The starting design was a 117-residue nanobody set against a DUF5348 domain-containing protein from Clostridium paraputrificum. All structures and binding effects described here came from computation rather than measurement.

Target sequence: MVGILAYNKTLNKYGILVHDLWSIKGLNHGAGIEVYLDGDWRKDHIQYDDQNGEWYLVHSKLRGHKLENIKVRY

Starting nanobody: EVQLVESGGGLVQTGGSLRLSCTASGSLSIFSAMGWYRQVPGTQYELVAGIKSDGDAAYEDSVKGRFTISRDNAKNTLYLQMNSLKPEDTGMYYCAGKQRGVEGQSWGQGTQVTVSS

This is the structural model for those sequences.
């Protein structure tokens, strides 16, 4: 399924929306996903940075609110 | 608050068909998107199919070509046509709707679908 990353305030996690519906309510630390960046699908991992209190993508290095609306598939 | 009520579940043999209905107590037009979820006990809810207000639909890969989501705004009803049913389609099926600008999703209470071999 293809969707977008969105912050789920109830869980304090990023989840995946498909047609504005939660397909995944909250991704766990270390979860693998593919992200669409610069015209390509790239394998990545989402993780939580305890020191800065924000989620980030390990390989693309995008962080915090910049994760919103990233196109993903899983 | 708009209430969603599912119906049409039941016991069916492998290869059979069922049509699920989800009737809203108010207008479906308040929902920017609606969908069907299913859950096998002890597992997470799985989005099976979703449909936007413009009719654009998305499906989980395992149901593509077998399931069709549709909505009838005149009857305030969301449908899931399930064909070529398999035992792995067994589960509790929930209707859900998302209102623009409202946190969370509205959920029905579910209808059981059981597919026997």
């Amino acid at each position: 399924m293809v969707g977008i990353l969105a912050y789920n305030k109830t869980l304090n996690k990023y989840g995946i929306l498909v047609h504005d519906l939660w397909s995944i309510k909250g991704l766990n630390h270390g979860a693998g996903i593919e992200v669409y960046l610069d015209g390509d699908w790239r394998k990545d991992h989402i993780q939580y940075d305890d020191q800065n209190g924000e989620w980030y993508l390990v390989h693309s290095k995008l962080r915090g609110h910049k994760l919103e609306n990233i196109k993903v598939r899983y | 608050e708009v209430q969603l009520v599912e119906s049409g579940g039941g016991l069916v043999q492998t290869g059979g068909s069922l049509r699920l209905s989800c009737t809203a107590s108010g207008s479906l037009s308040i929902f920017s998107a609606m969908g069907w979820y299913r859950q096998v006990p002890g597992t997470q809810y799985e989005l099976v199919a979703g449909i936007k207000s413009d009719g654009d639909a998305a499906y989980e890969d395992s149901v593509k070509g077998r399931f069709t989501i549709s909505r009838d705004n005149a009857k305030n009803t969301l449908y899931l046509q399930m064909n070529s049913l398999k035992p792995e389609d067994t589960g509790m099926y929930y209707c859900a709707g998302k209102q623009r600008g409202v946190e969370g999703q509205s959920w029905g209470q579910g209808t059981q679908v059981t597919v026997s071999s």

Residues are numbered sequentially along each chain, not by an antibody scheme. The nanobody's framework placed Leu47 against target Met1, Val18, Leu21 and Ser23. Framework Tyr37 and CDR3 Gln105 hydrogen-bonded to the backbone of target Trp22, while Gln105 and CDR1 Ala33 rested on target Leu21. In CDR2, Lys52 and Ala58 lay against target His19, which also formed a hydrogen bond with the Ala58 backbone. Each trial mutated the template, meaning the best nanobody so far.

The first trial changed glycine 35 to phenylalanine and glycine 50 to leucine, and predicted affinity sank below the template's. Gly35 in CDR1 had grazed target Leu21, and Gly50 in CDR2 had grazed target His19 and Leu21. The variant could not be placed reliably, perhaps because one or both sites lacked room for a bulky side chain.

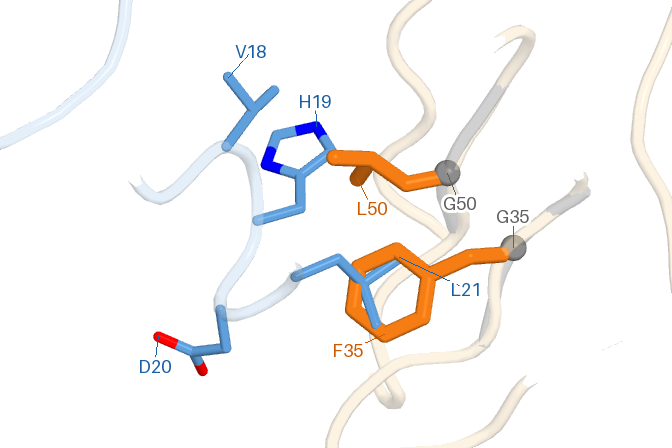
Glycine 35 to phenylalanine and glycine 50 to leucine, overlaid on the earlier pose, with old side chains gray, new ones orange and target Val18, His19, Asp20 and Leu21 blue. Here and below, any dashes link polar atoms that lie close in one sampled model; the discussion ignores those that don't recur across predictions.

Mutating glycine 50 to tryptophan and tyrosine 59 to leucine was a computed loss for binding. Tyr59 in CDR2 had only skimmed target Met1. No dependable complex emerged, though a large indole in place of Gly50 would plausibly crowd target His19 and Leu21.

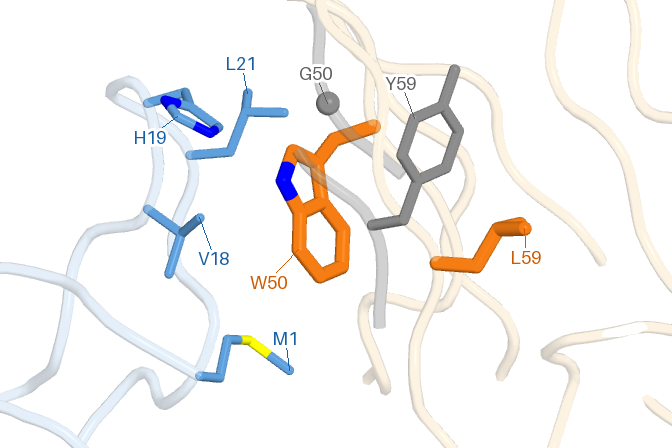
Glycine 50 to tryptophan and tyrosine 59 to leucine, with target Met1, Val18, His19 and Leu21.

When introduced alone, glycine 35 to histidine impaired predicted binding. The nanobody's position on the target became uncertain, suggesting that a ring did not fit where glycine had sat beside target Leu21.

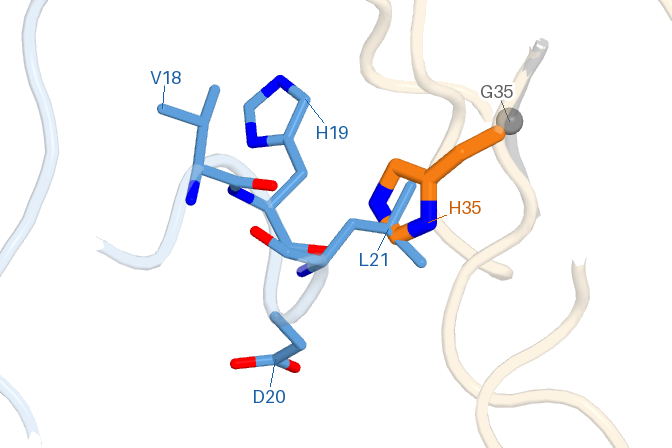
Glycine 35 to histidine, overlaid on the earlier pose, with target Val18, His19, Asp20 and Leu21.

Modeling suggested that, upon mutation of methionine 34 to isoleucine, the binder roughly retained its affinity. Both hydrophobic residues made only marginal contact with target Leu21 from this CDR1 position, and the template kept methionine.

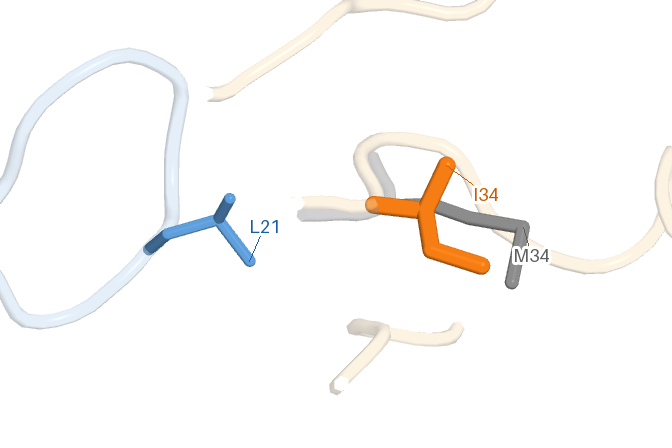
Methionine 34 to isoleucine, with target Leu21.

Changing tyrosine 59 to histidine made predicted binding little different. Either ring merely brushed target Met1, so the starting design remained the template.

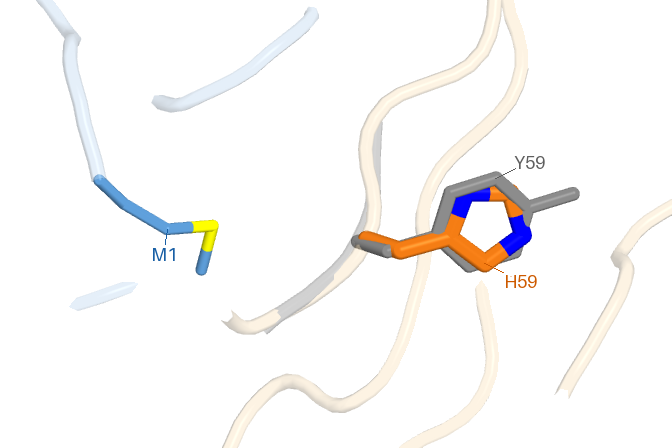
Tyrosine 59 to histidine, with target Met1.

With glycine 50 to serine and isoleucine 51 to glutamine, predicted affinity rose far above the template's. Where glycine had hardly reached target His19, Ser50 nestled against it and formed a hydrogen bond. Gln51 grazed the same histidine, whereas Ile51 had made no consistent contact. Binder Asp56 also gained a hydrogen bond to His19, although binder Ala33 and Ala58 eased away from target Leu21 and His19, respectively. A small hydroxyl suits an imidazole, which can donate or accept hydrogen bonds, but the mutations' separate shares were unknown. Both entered the template.

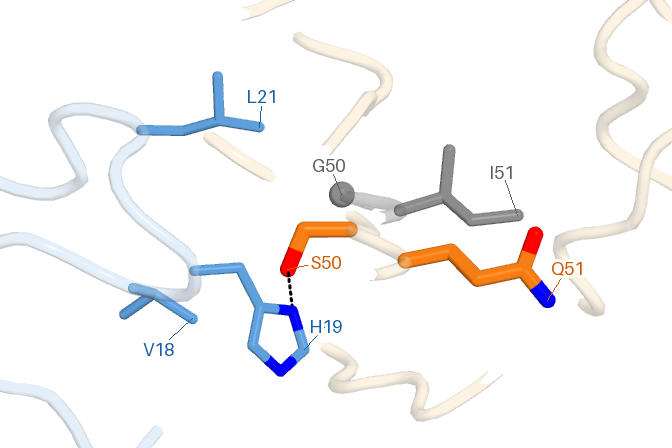
Glycine 50 to serine and isoleucine 51 to glutamine, with target Val18, His19 and Leu21.

Combining serine 50 to arginine, aspartate 56 to methionine and alanine 58 to asparagine was a large predicted loss for binding. Ser50 and Asp56 had hydrogen-bonded to target His19, with Ala58 loosely adjoining target Met1, Val18 and His19. The variant had no trustworthy placement, possibly because the histidine's short polar partners had given way to long side chains.

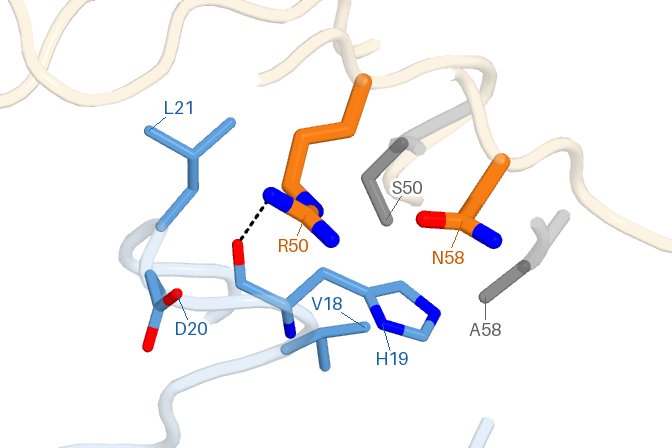
Serine 50 to arginine and alanine 58 to asparagine, with target Val18, His19, Asp20 and Leu21.

When introduced together, serine 32 to threonine, lysine 52 to arginine and tyrosine 59 to leucine improved computed binding. Like their predecessors, Thr32 in CDR1 skimmed target Asp20, Arg52 leaned on target His19 and Leu59 brushed target Met1, so the contacts did not explain the gain. All three mutations were carried forward.

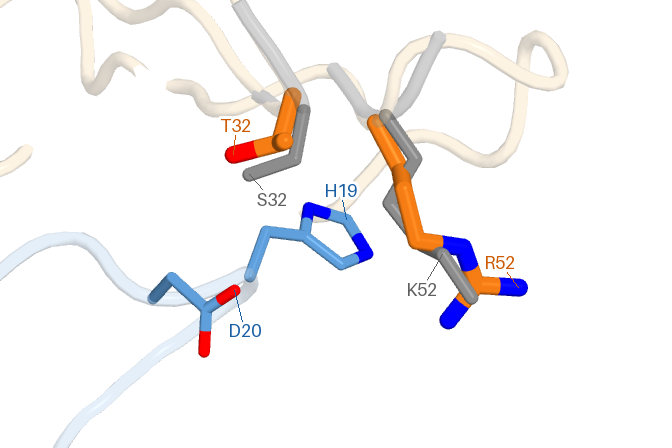
Lysine 52 to arginine and serine 32 to threonine, with target His19 and Asp20.

Modeling suggested that, upon mutation of threonine 32 to tyrosine, aspartate 56 to asparagine and alanine 58 to phenylalanine, the binder lost much affinity. Tyr32 pressed on target Asp20 and Phe58 on target Val18 and His19, replacing faint contacts, while Asn56 kept the hydrogen bond to His19. Binder Arg52 gained a salt bridge to Asp20, and binder Ala33 and Ser50 settled against target Leu21. However, binder Ala33, Leu47 and Gln105 lost their packing against target His19, Ser23 and Leu21, respectively. The new rings may have shifted the nanobody into a poorer overall fit.

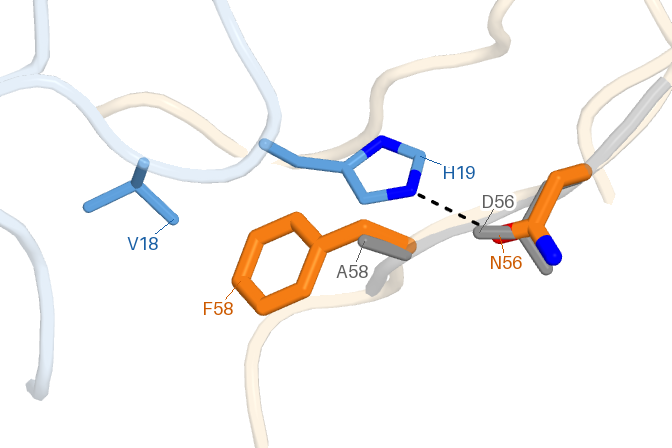
Alanine 58 to phenylalanine and aspartate 56 to asparagine, with the old binder overlaid on the new pose beside target Val18 and His19.

Changing serine 50 to glycine, glutamine 51 to isoleucine and glutamine 105 to lysine made predicted binding much weaker. This undid the earlier pair of mutations beside target His19 and replaced the glutamine that had lain on target Leu21 and bonded to the Trp22 backbone. No reliable structure resulted, and either disruption could have been responsible.

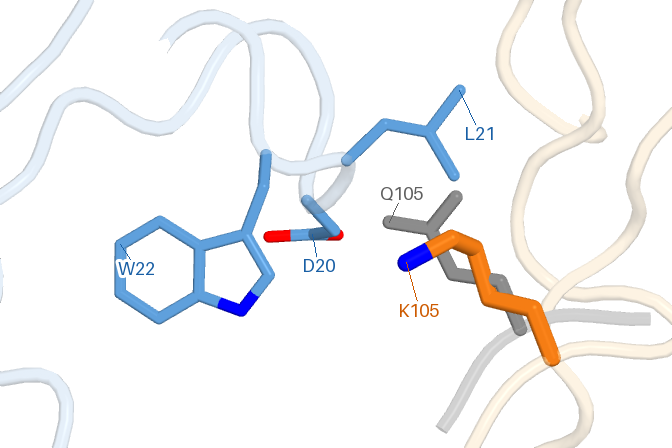
Glutamine 105 to lysine, with target Asp20, Leu21 and Trp22.

The alanine 33 to glycine variant's predicted affinity rose above the template's. Ala33 had by then been resting on target His19, whereas Gly33 only grazed His19 and Leu21. Meanwhile, target Asp20 gained a hydrogen bond from binder Thr32 and close contact with Lys98 in CDR3. Removing the methyl group may have let CDR1 settle more closely around the target loop. Gly33 joined the template.

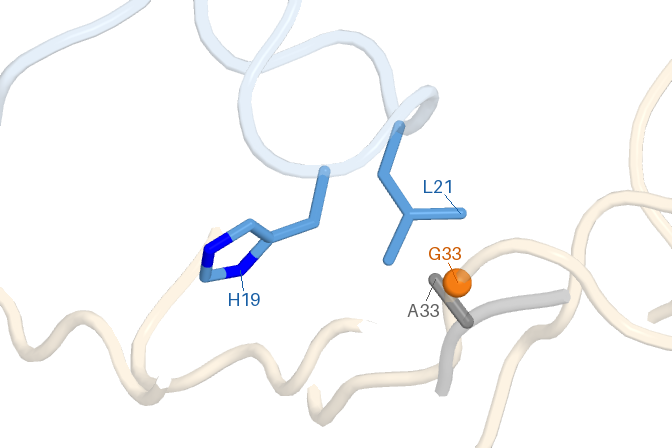
Alanine 33 to glycine, with target His19 and Leu21.

Glycine 35 to asparagine was a large computed loss for binding. The glycine had lightly touched target Leu21, and its replacement left the binding arrangement unresolved. Even a modest polar side chain seemed too much, pointing to limited space or a need for glycine's backbone freedom.

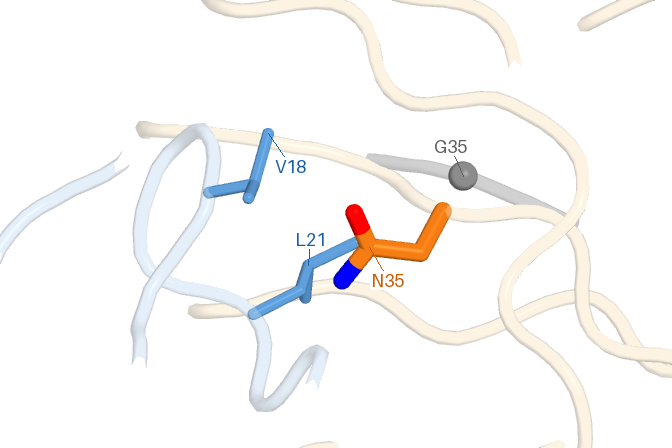
Glycine 35 to asparagine, overlaid on the earlier pose, with target Val18 and Leu21.

When introduced into the template, arginine 52 to lysine and alanine 58 to threonine impaired predicted binding. Lys52 still lay against target His19, Thr58 met target Met1 and Val18 more fully than alanine had, and binder Leu47 gained packing against Val18. These contacts offered no clear reason for the decline.

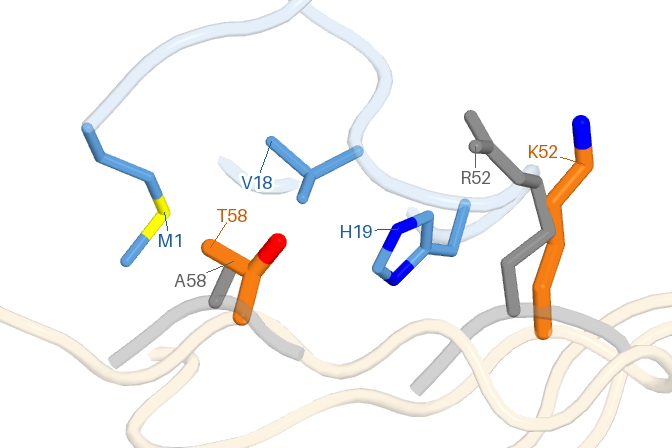
Arginine 52 to lysine and alanine 58 to threonine, with target Met1, Val18 and His19.

Modeling suggested that, with threonine 32 to tyrosine, glycine 33 to threonine and leucine 59 to asparagine, the binder lost a great deal of affinity. Tyr32 kept the hydrogen bond to target Asp20 and added packing. Thr33 went beyond glycine's light contact, pressing on target His19 and Leu21 and bonding to the His19 backbone. Asn59, like leucine, scarcely met target Met1. The loss was not evident from these contacts, although crowding in CDR1 was one possibility.

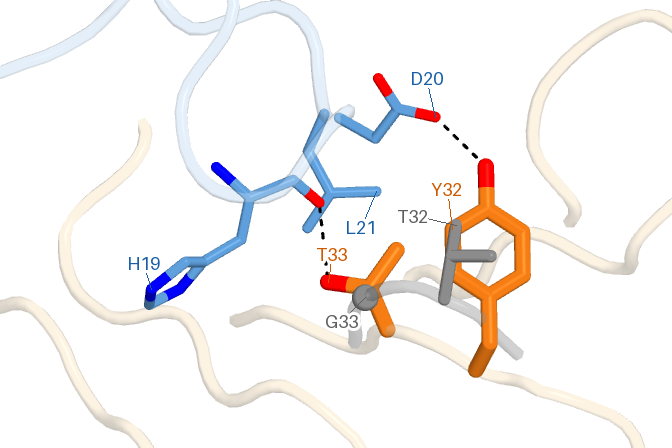
Glycine 33 to threonine and threonine 32 to tyrosine, with target His19, Asp20 and Leu21.

Alanine 96 to methionine made computed binding far weaker. Both residues only brushed target Leu21 from CDR3, but binder Tyr37 now leaned on that leucine and binder Gln105 lost its hydrogen bond to the target Trp22 backbone. The longer side chain probably acted indirectly, by disturbing its neighbors.

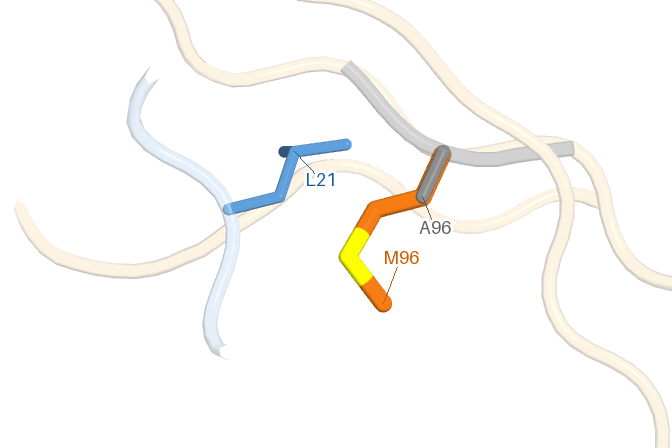
Alanine 96 to methionine, with target Leu21.

The serine 50 to methionine variant's predicted affinity sank far below the template's. Serine had fitted against target His19 and hydrogen-bonded to it, and with methionine no convincing complex formed. This single mutation suggested that the site needed small size, a hydroxyl or both.

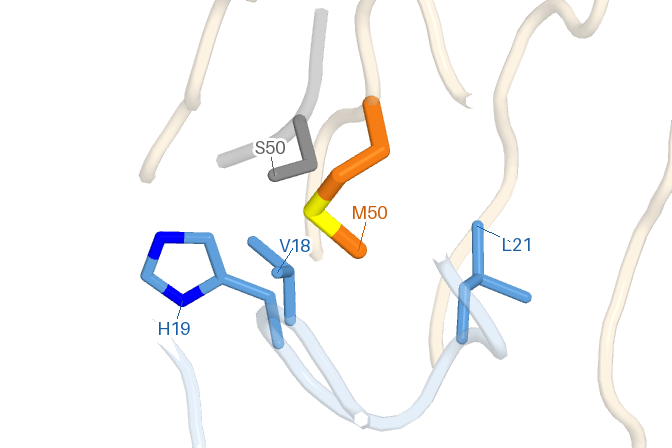
Serine 50 to methionine, with target Val18, His19 and Leu21.

Pairing glycine 33 to glutamine with lysine 98 to histidine was a large predicted loss for binding. Gly33 had skimmed target His19 and Leu21, and Lys98 had rested on target Asp20. The variant's placement was too uncertain to interpret, but added bulk at position 33 or reduced positive charge near the aspartate could have contributed.

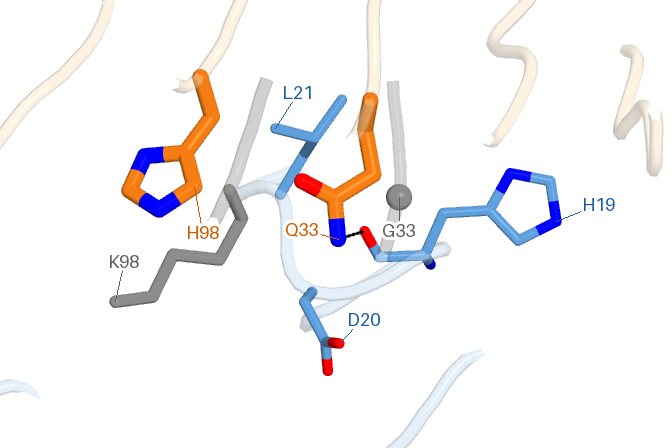
Glycine 33 to glutamine and lysine 98 to histidine, with target His19, Asp20 and Leu21.

The best design overall carried serine 32 to threonine, alanine 33 to glycine, glycine 50 to serine, isoleucine 51 to glutamine, lysine 52 to arginine and tyrosine 59 to leucine. Its predicted binding was far better than the starting design's, and its interface was modeled with confidence.

Final nanobody: EVQLVESGGGLVQTGGSLRLSCTASGSLSIFTGMGWYRQVPGTQYELVASQRSDGDAALEDSVKGRFTISRDNAKNTLYLQMNSLKPEDTGMYYCAGKQRGVEGQSWGQGTQVTVSS

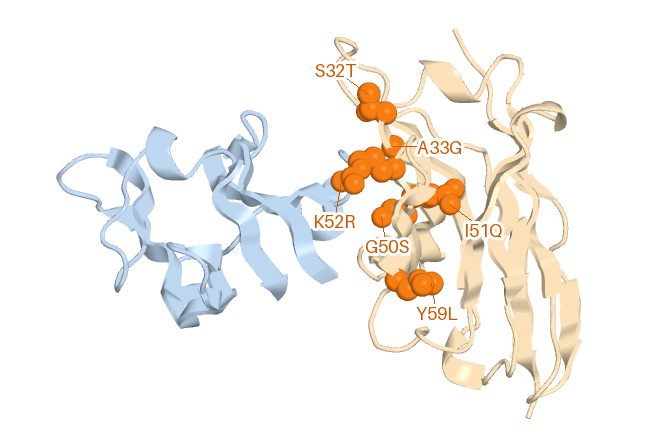
The whole final complex, with the target pale blue, the binder pale orange and side chains that differ from the start as orange spheres.

The predictions favored a binder that fitted closely around the target's His19 and Asp20 loop while holding the adjoining strands. Target His19 was best served by short hydrogen-bonding partners, binder Ser50 and Asp56, with the long Arg52 alongside. Target Asp20 took a hydrogen bond from binder Thr32 and lay against the positively charged Lys98. On the strands, the binder's hydrophobic Leu47 covered target Met1, Leu21 and Ser23, and its Glu60 also met Met1. The binder's polar Tyr37 and Gln105 bonded to the target Trp22 backbone, with Gln105 also resting on Leu21.

The predictions also favored keeping the binder small near target His19 and Leu21, with glycine at 33 and 35, serine at 50 and alanine at 96. They tolerated isoleucine at 34 and histidine at 59, but disfavored every variant with a bulky residue at 50 or a replacement for Gly35. Tyrosine at 32 and larger residues at 58 appeared only in losing combinations, so they warranted caution even where they added contact with the target.